# Point mutations in a nanobody designed against a Phyllobacteriaceae DUF6074 family protein

The starting design is a 118-residue nanobody modelled across the helices and C-terminal tail of its target, a DUF6074 family protein from Phyllobacteriaceae. All structures and binding effects described here are computed, and none is measured.

Target sequence: MQSTVTAFPLSRQQKLVRGIADVLRCKRGDDATLFWRDAAKALMQNLIARGVDARSAQDEVRGLFYAVMGEMEADVQAQKGRAPF

Starting design: QVQLQESGGGLVQAGGSLRLSCAASGYTSGIVGMGWYRQAPGKEREFVAAIIYLDDTKYADSVKGRFTISRDNAKNTVYLQMNSLKPEDTAVYYCAAKTIYDLRKRYWGQGTQVTVSS

Numbering runs sequentially along each chain and follows no antibody scheme. Binder Y53 in CDR2 and I100 in CDR3 both rest against target W36 and F65, while binder I52 and D56 meet target Y66. The target's tail, A83 to F85, lies against binder residues including Y37, F47, A50 and I52. In CDR1, Y27 hydrogen-bonds to target D30.

Each mutant is built on and compared with the reference, the best design up to that point.

## 1. G30L

In our computational screen, G30L is predicted to weaken binding greatly. Binder G30, in CDR1, only grazes target T33, and the leucine mutant cannot be placed reliably on the target. The loop may need glycine's small size or backbone freedom. The starting design remains the reference.

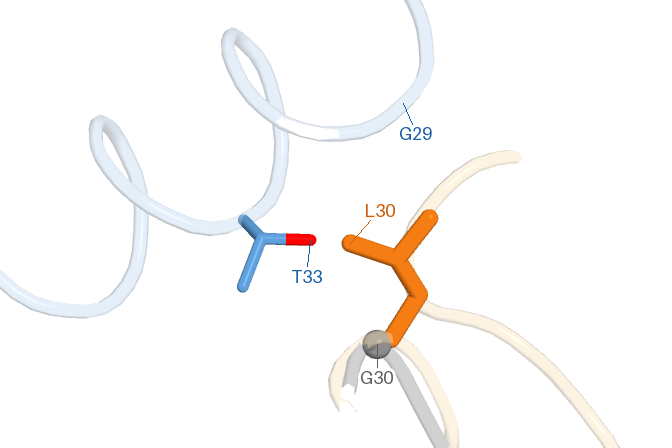
G30L overlaid on the reference pose, with the old residue in gray, the new one in orange and target G29 and T33 in blue. Here and below, any dashes link polar atoms that lie close in one sampled model; the text goes by what most predictions agree on, which may be fewer bonds.

## 2. Y101T

There is reason to expect that Y101T makes binding neither stronger nor weaker. The CDR3 tyrosine lies against target R28 and G29. Threonine keeps only the latter contact, while binder Y27 gains a hydrogen bond to that glycine's backbone. The ring seems dispensable in this pose, but the mutation is not adopted.

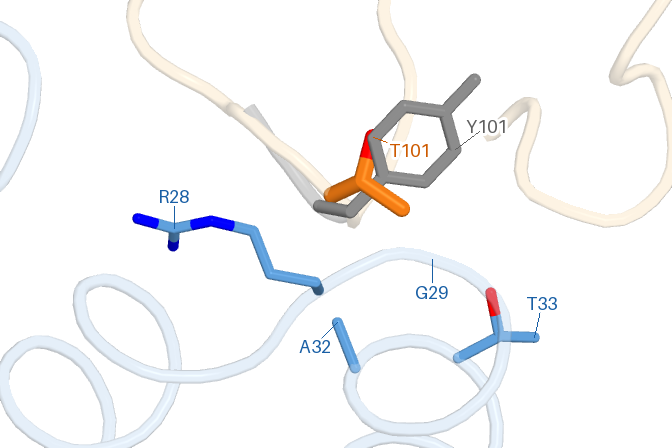
Y101T with target R28, G29, A32 and T33.

## 3. R104M

With R104M included, the binder is predicted to fall far short of the reference. The CDR3 arginine contacts target M72 and V76, whereas the mutant has no dependable placement. Methionine might seem suited to these nonpolar partners, so the contacts do not explain the loss. R104 is retained.

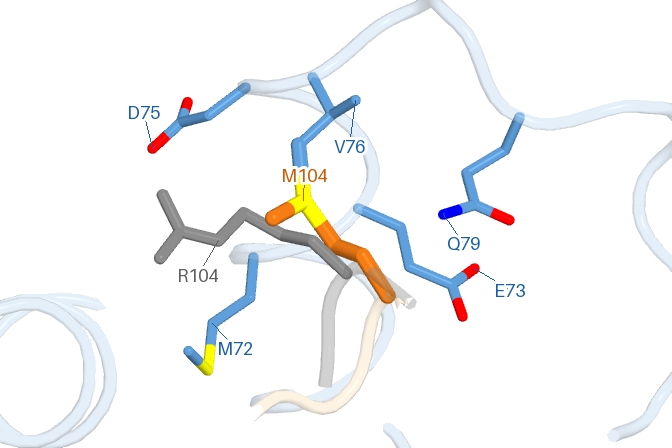
R104M with target M72, E73, D75, V76 and Q79.

## 4. S29G

The screen predicts weaker binding for S29G. The CDR1 serine has only marginal contact with target D30, T33 and R37, yet with glycine the bound arrangement becomes uncertain. Removing the side chain may make the loop too flexible. The reference is unchanged.

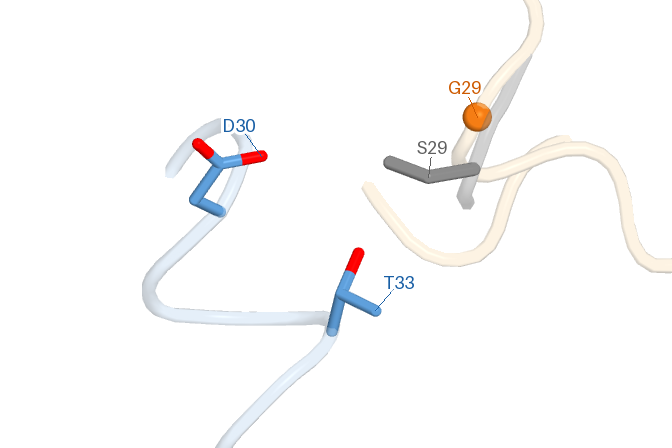
S29G with target D30 and T33.

## 5. M34I

M34I can be expected to leave binding about the same. Methionine and isoleucine at this CDR1 position both just brush target F85. The side chain probably serves mainly the nanobody's own packing, where either aliphatic residue may fit. M34 stays.

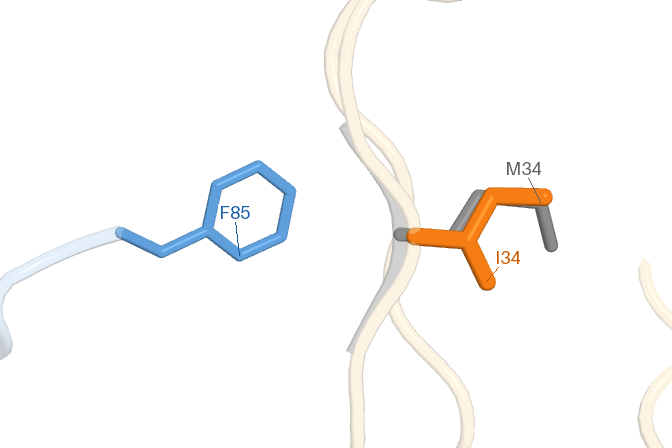
M34I with target F85.

## 6. Y27P

A binder carrying Y27P is predicted to track the reference closely. The CDR1 tyrosine lies against target G29 and hydrogen-bonds to both the backbone and side chain of target D30, while proline makes no persistent contact. Those bonds apparently add little, perhaps because water can replace them. The mutation is not carried forward.

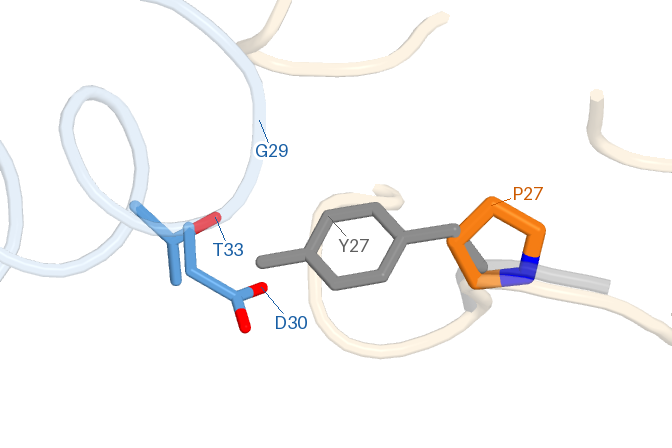
Y27P with target G29, D30 and T33.

## 7. T57I

In the screen, T57I is predicted to strengthen binding. Neither residue at this CDR2 position makes lasting contact with the target, but binder Y37 gains packing against target F85. Isoleucine keeps threonine's β-branching and is more hydrophobic, so it may act indirectly by settling the surface that holds the tail. This mutant becomes the reference.

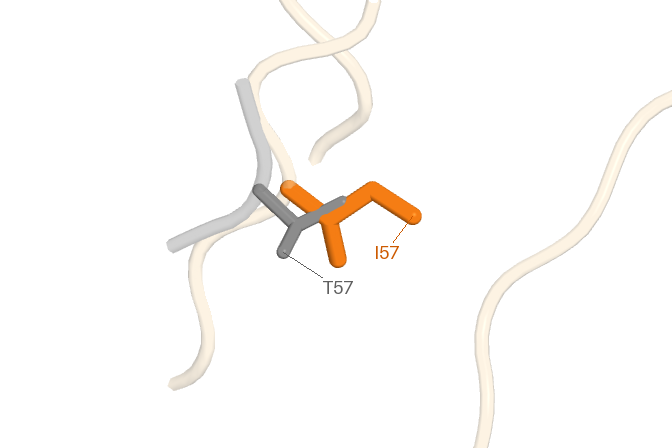
T57I, with no target residue near enough to be drawn.

## 8. Y53H

There is reason to expect that Y53H makes binding much weaker. In the reference, this CDR2 tyrosine hydrogen-bonds to target W36 and sits against W36, R62 and F65. No convincing complex emerges with histidine, whose smaller, more polar ring may reproduce neither the bond nor the packing. Y53 is kept.

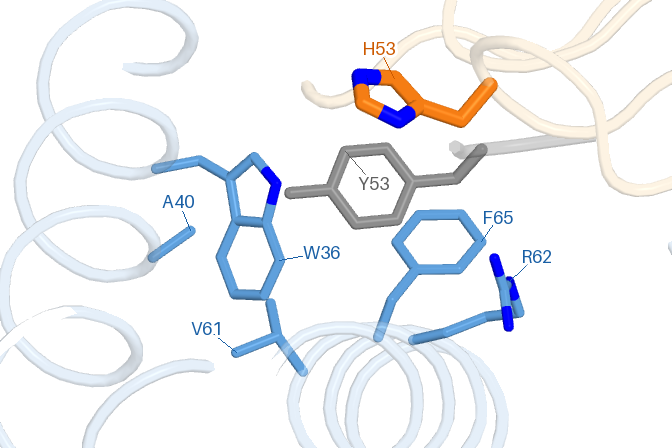
Y53H overlaid on the reference pose, with target W36, A40, V61, R62 and F65.

## 9. G30P

As long as G30P is included, the binder is expected to underperform the reference by a wide margin. Glycine lightly touches target T33, and proline, like leucine, leaves the binder's placement unresolved. Both add bulk and restrict the backbone, consistent with a need for glycine in this part of CDR1. The mutation is discarded.

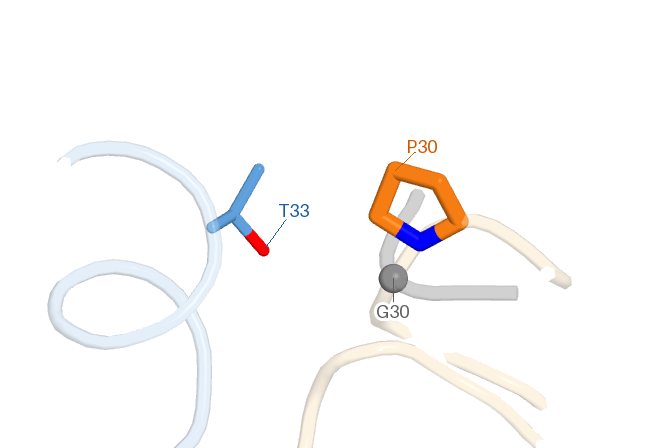
G30P with target T33.

## 10. D56F

The calculations predict a large loss of binding for D56F. The CDR2 aspartate lies against target R62 and hydrogen-bonds to target Y66, whereas the mutant has no well-defined binding mode. Phenylalanine cannot form that bond and removes a negative charge near the arginine, and either change could contribute. D56 remains.

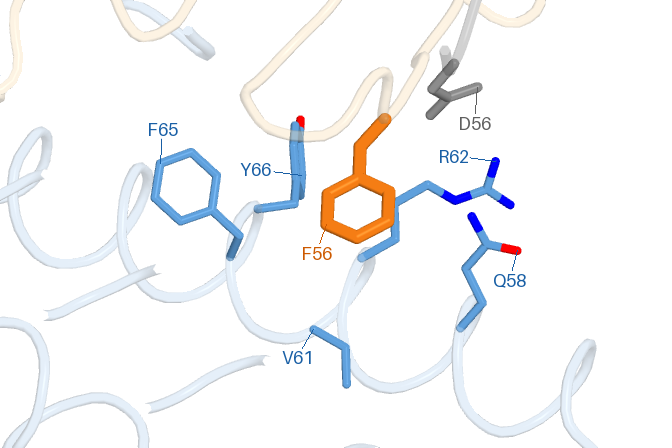
D56F with target Q58, V61, R62, F65 and Y66.

## 11. S29A

S29A is expected to make binding neither stronger nor weaker. Serine skims target D30 and T33, and alanine skims T33 alone. Together with S29G, this suggests that having a small side chain matters more than the hydroxyl in this pose. The reference keeps serine.

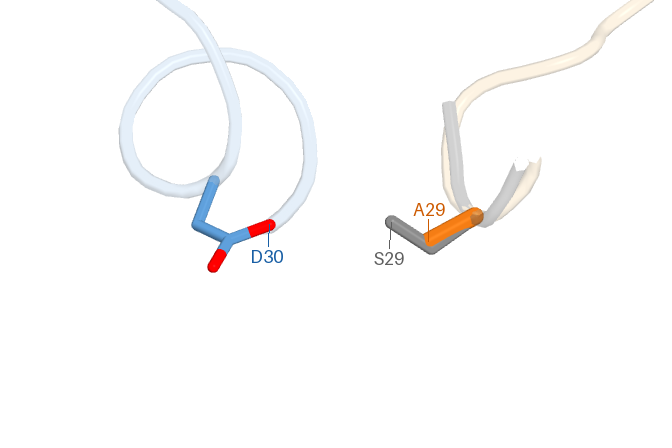
S29A with target D30.

## 12. A50S

With A50S, the binder is predicted to perform far below the reference. The alanine methyl group, in CDR2, rests against target F85, and the serine mutant cannot be positioned with confidence. A hydroxyl beside that ring may give up water without finding a new hydrogen-bond partner. A50 is retained.

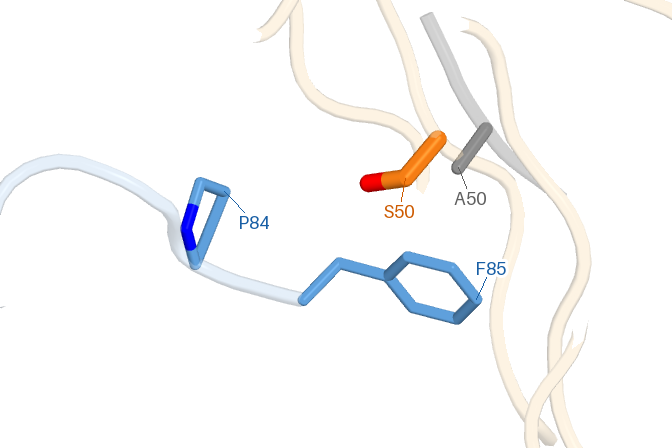
A50S with target P84 and F85.

## 13. I52E

In the screen, I52E is predicted to weaken binding sharply. The CDR2 isoleucine nestles among target Y66, P84 and F85, while glutamate yields no reliable complex. Burying a charge among these rings is probably costly. The reference stands.

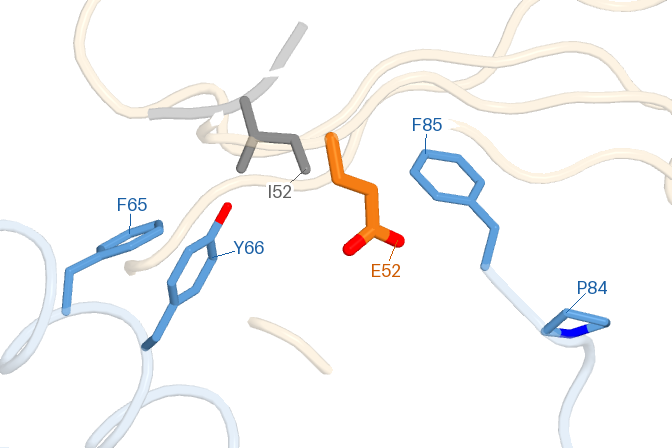
I52E with target F65, Y66, P84 and F85.

## 14. Y53W

There is reason to expect weaker binding with Y53W. Tryptophan still lies against target W36 and F65 and reaches target A40 and V61, and binder I52 also gains contact with F65. However, the tyrosine's hydrogen bond to W36 and its contact with target R62 are lost. The added nonpolar contact apparently does not compensate, and Y53 stays.

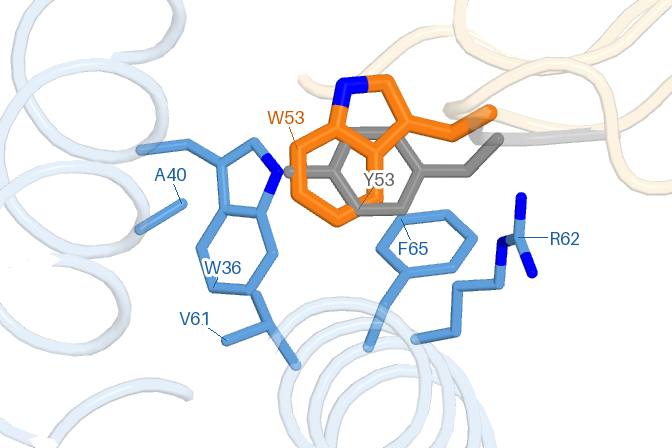
Y53W with target W36, A40, V61, R62 and F65.

## 15. M34F

A binder that includes M34F is predicted to underperform the reference. Position 34 still only grazes target F85, but binder Y37 and F47 lose their packing against that residue, and binder I52 loses target P84. Unlike isoleucine, the bulky ring may distort the surface that receives the tail. The mutation is dropped.

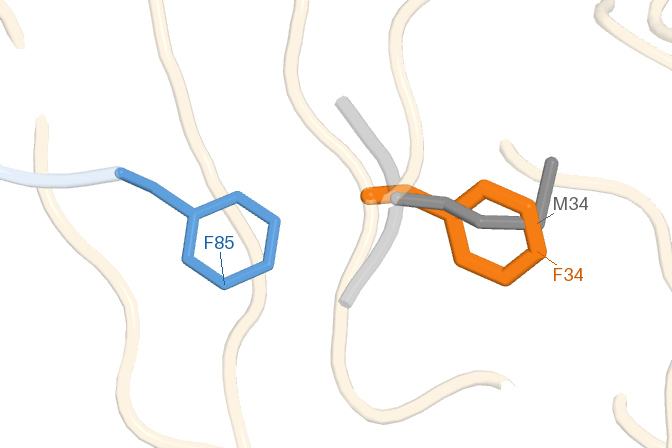
M34F with target F85.

## 16. I52F

The screen predicts much weaker binding for I52F. Isoleucine fits against target Y66, P84 and F85, but the phenylalanine mutant's position is uncertain. Since both a charged and an aromatic replacement fare badly, the site appears to select for shape as well as hydrophobicity. I52 is kept.

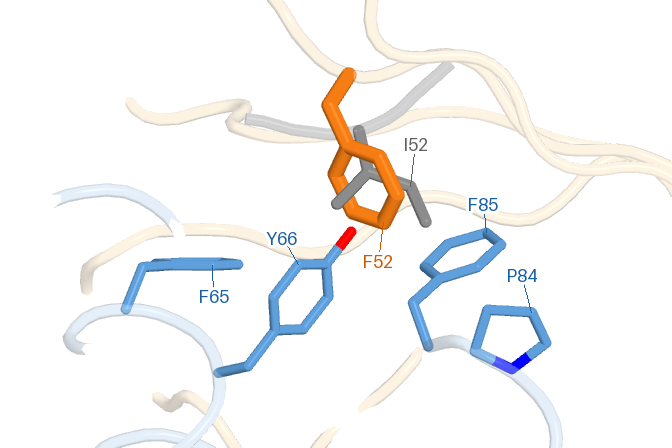
I52F overlaid on the reference pose, with target F65, Y66, P84 and F85.

## 17. R104F

There is reason to expect that R104F makes binding stronger. In the reference, the arginine contacts target M72 but lies near the like charge of target R25. With phenylalanine the pose shifts, and the ring settles against target L24, A32 and T33. Binder Y27 and S29 gain hydrogen bonds to target Q58, and the S29 backbone gains one to target R62. In exchange, binder Y37 and I52 lose packing against target F85 and P84, respectively, and binder Y53 loses its bond to target W36.

Relief of charge repulsion is unlikely to be the whole explanation, because R104M also removes the charge, albeit without T57I. The rigid ring may suit this helical patch in a way methionine does not. The mutation is adopted.

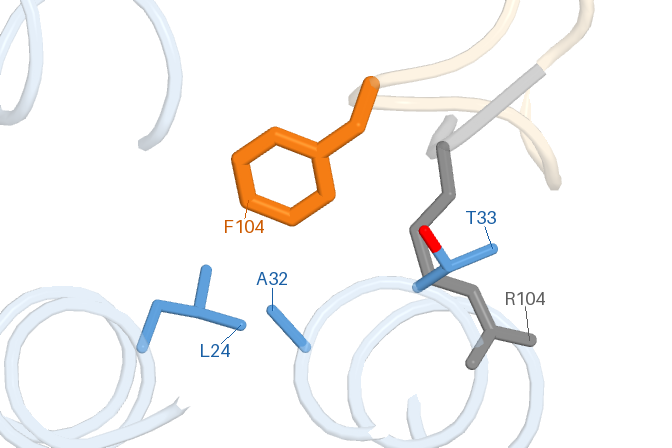
R104F with target L24, A32 and T33, the previous binder overlaid on the new pose.

## Final design

The best design overall is T57I/R104F, which is predicted to bind far better than the starting design.

Final sequence: QVQLQESGGGLVQAGGSLRLSCAASGYTSGIVGMGWYRQAPGKEREFVAAIIYLDDIKYADSVKGRFTISRDNAKNTVYLQMNSLKPEDTAVYYCAAKTIYDLFKRYWGQGTQVTVSS

Its interface is modelled with moderate confidence, so individual contacts are tentative.

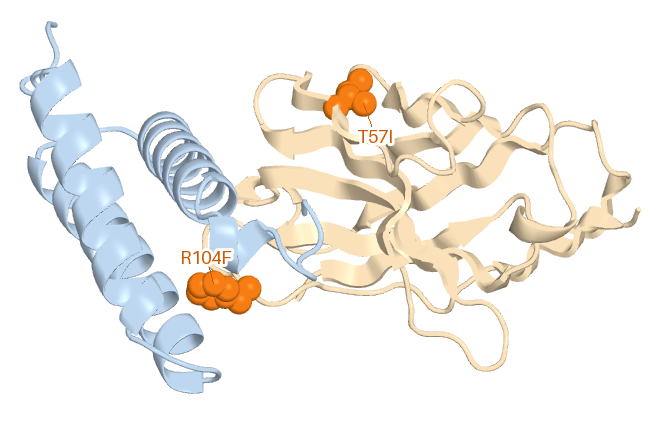
The final complex, with the target in pale blue, the binder in pale orange and the T57I/R104F side chains as orange spheres.

## What this target wants from a binder

The predictions favor a close-fitting nonpolar surface for the target's tail. Binder F47, A50 and I52 meet target F85, while binder Y37 and R106 hydrogen-bond to its backbone. Alanine is preferred at binder position 50 and isoleucine at 52, with isoleucine at 57 apparently helping indirectly.

On the helices, the predictions favor hydrophobic packing with a few polar contacts. In the final model, binder F104 covers target L24, A32 and T33, while binder I100, Y101 and L103 span a surface that includes target W36, M44 and F65. Binder Y53 rests against target R62, G63 and Y66, and binder D56 hydrogen-bonds to Y66.

Within the binder, the predictions disfavor serine at 50, glutamate or phenylalanine at 52, histidine or tryptophan at 53, phenylalanine at 34 or 56, and methionine at 104. They also favor keeping glycine at 30 and avoiding it at 29. These preferences, like the tolerance seen at 27 and 101, come from mutants made before the pose shifts and may not all transfer to the final arrangement.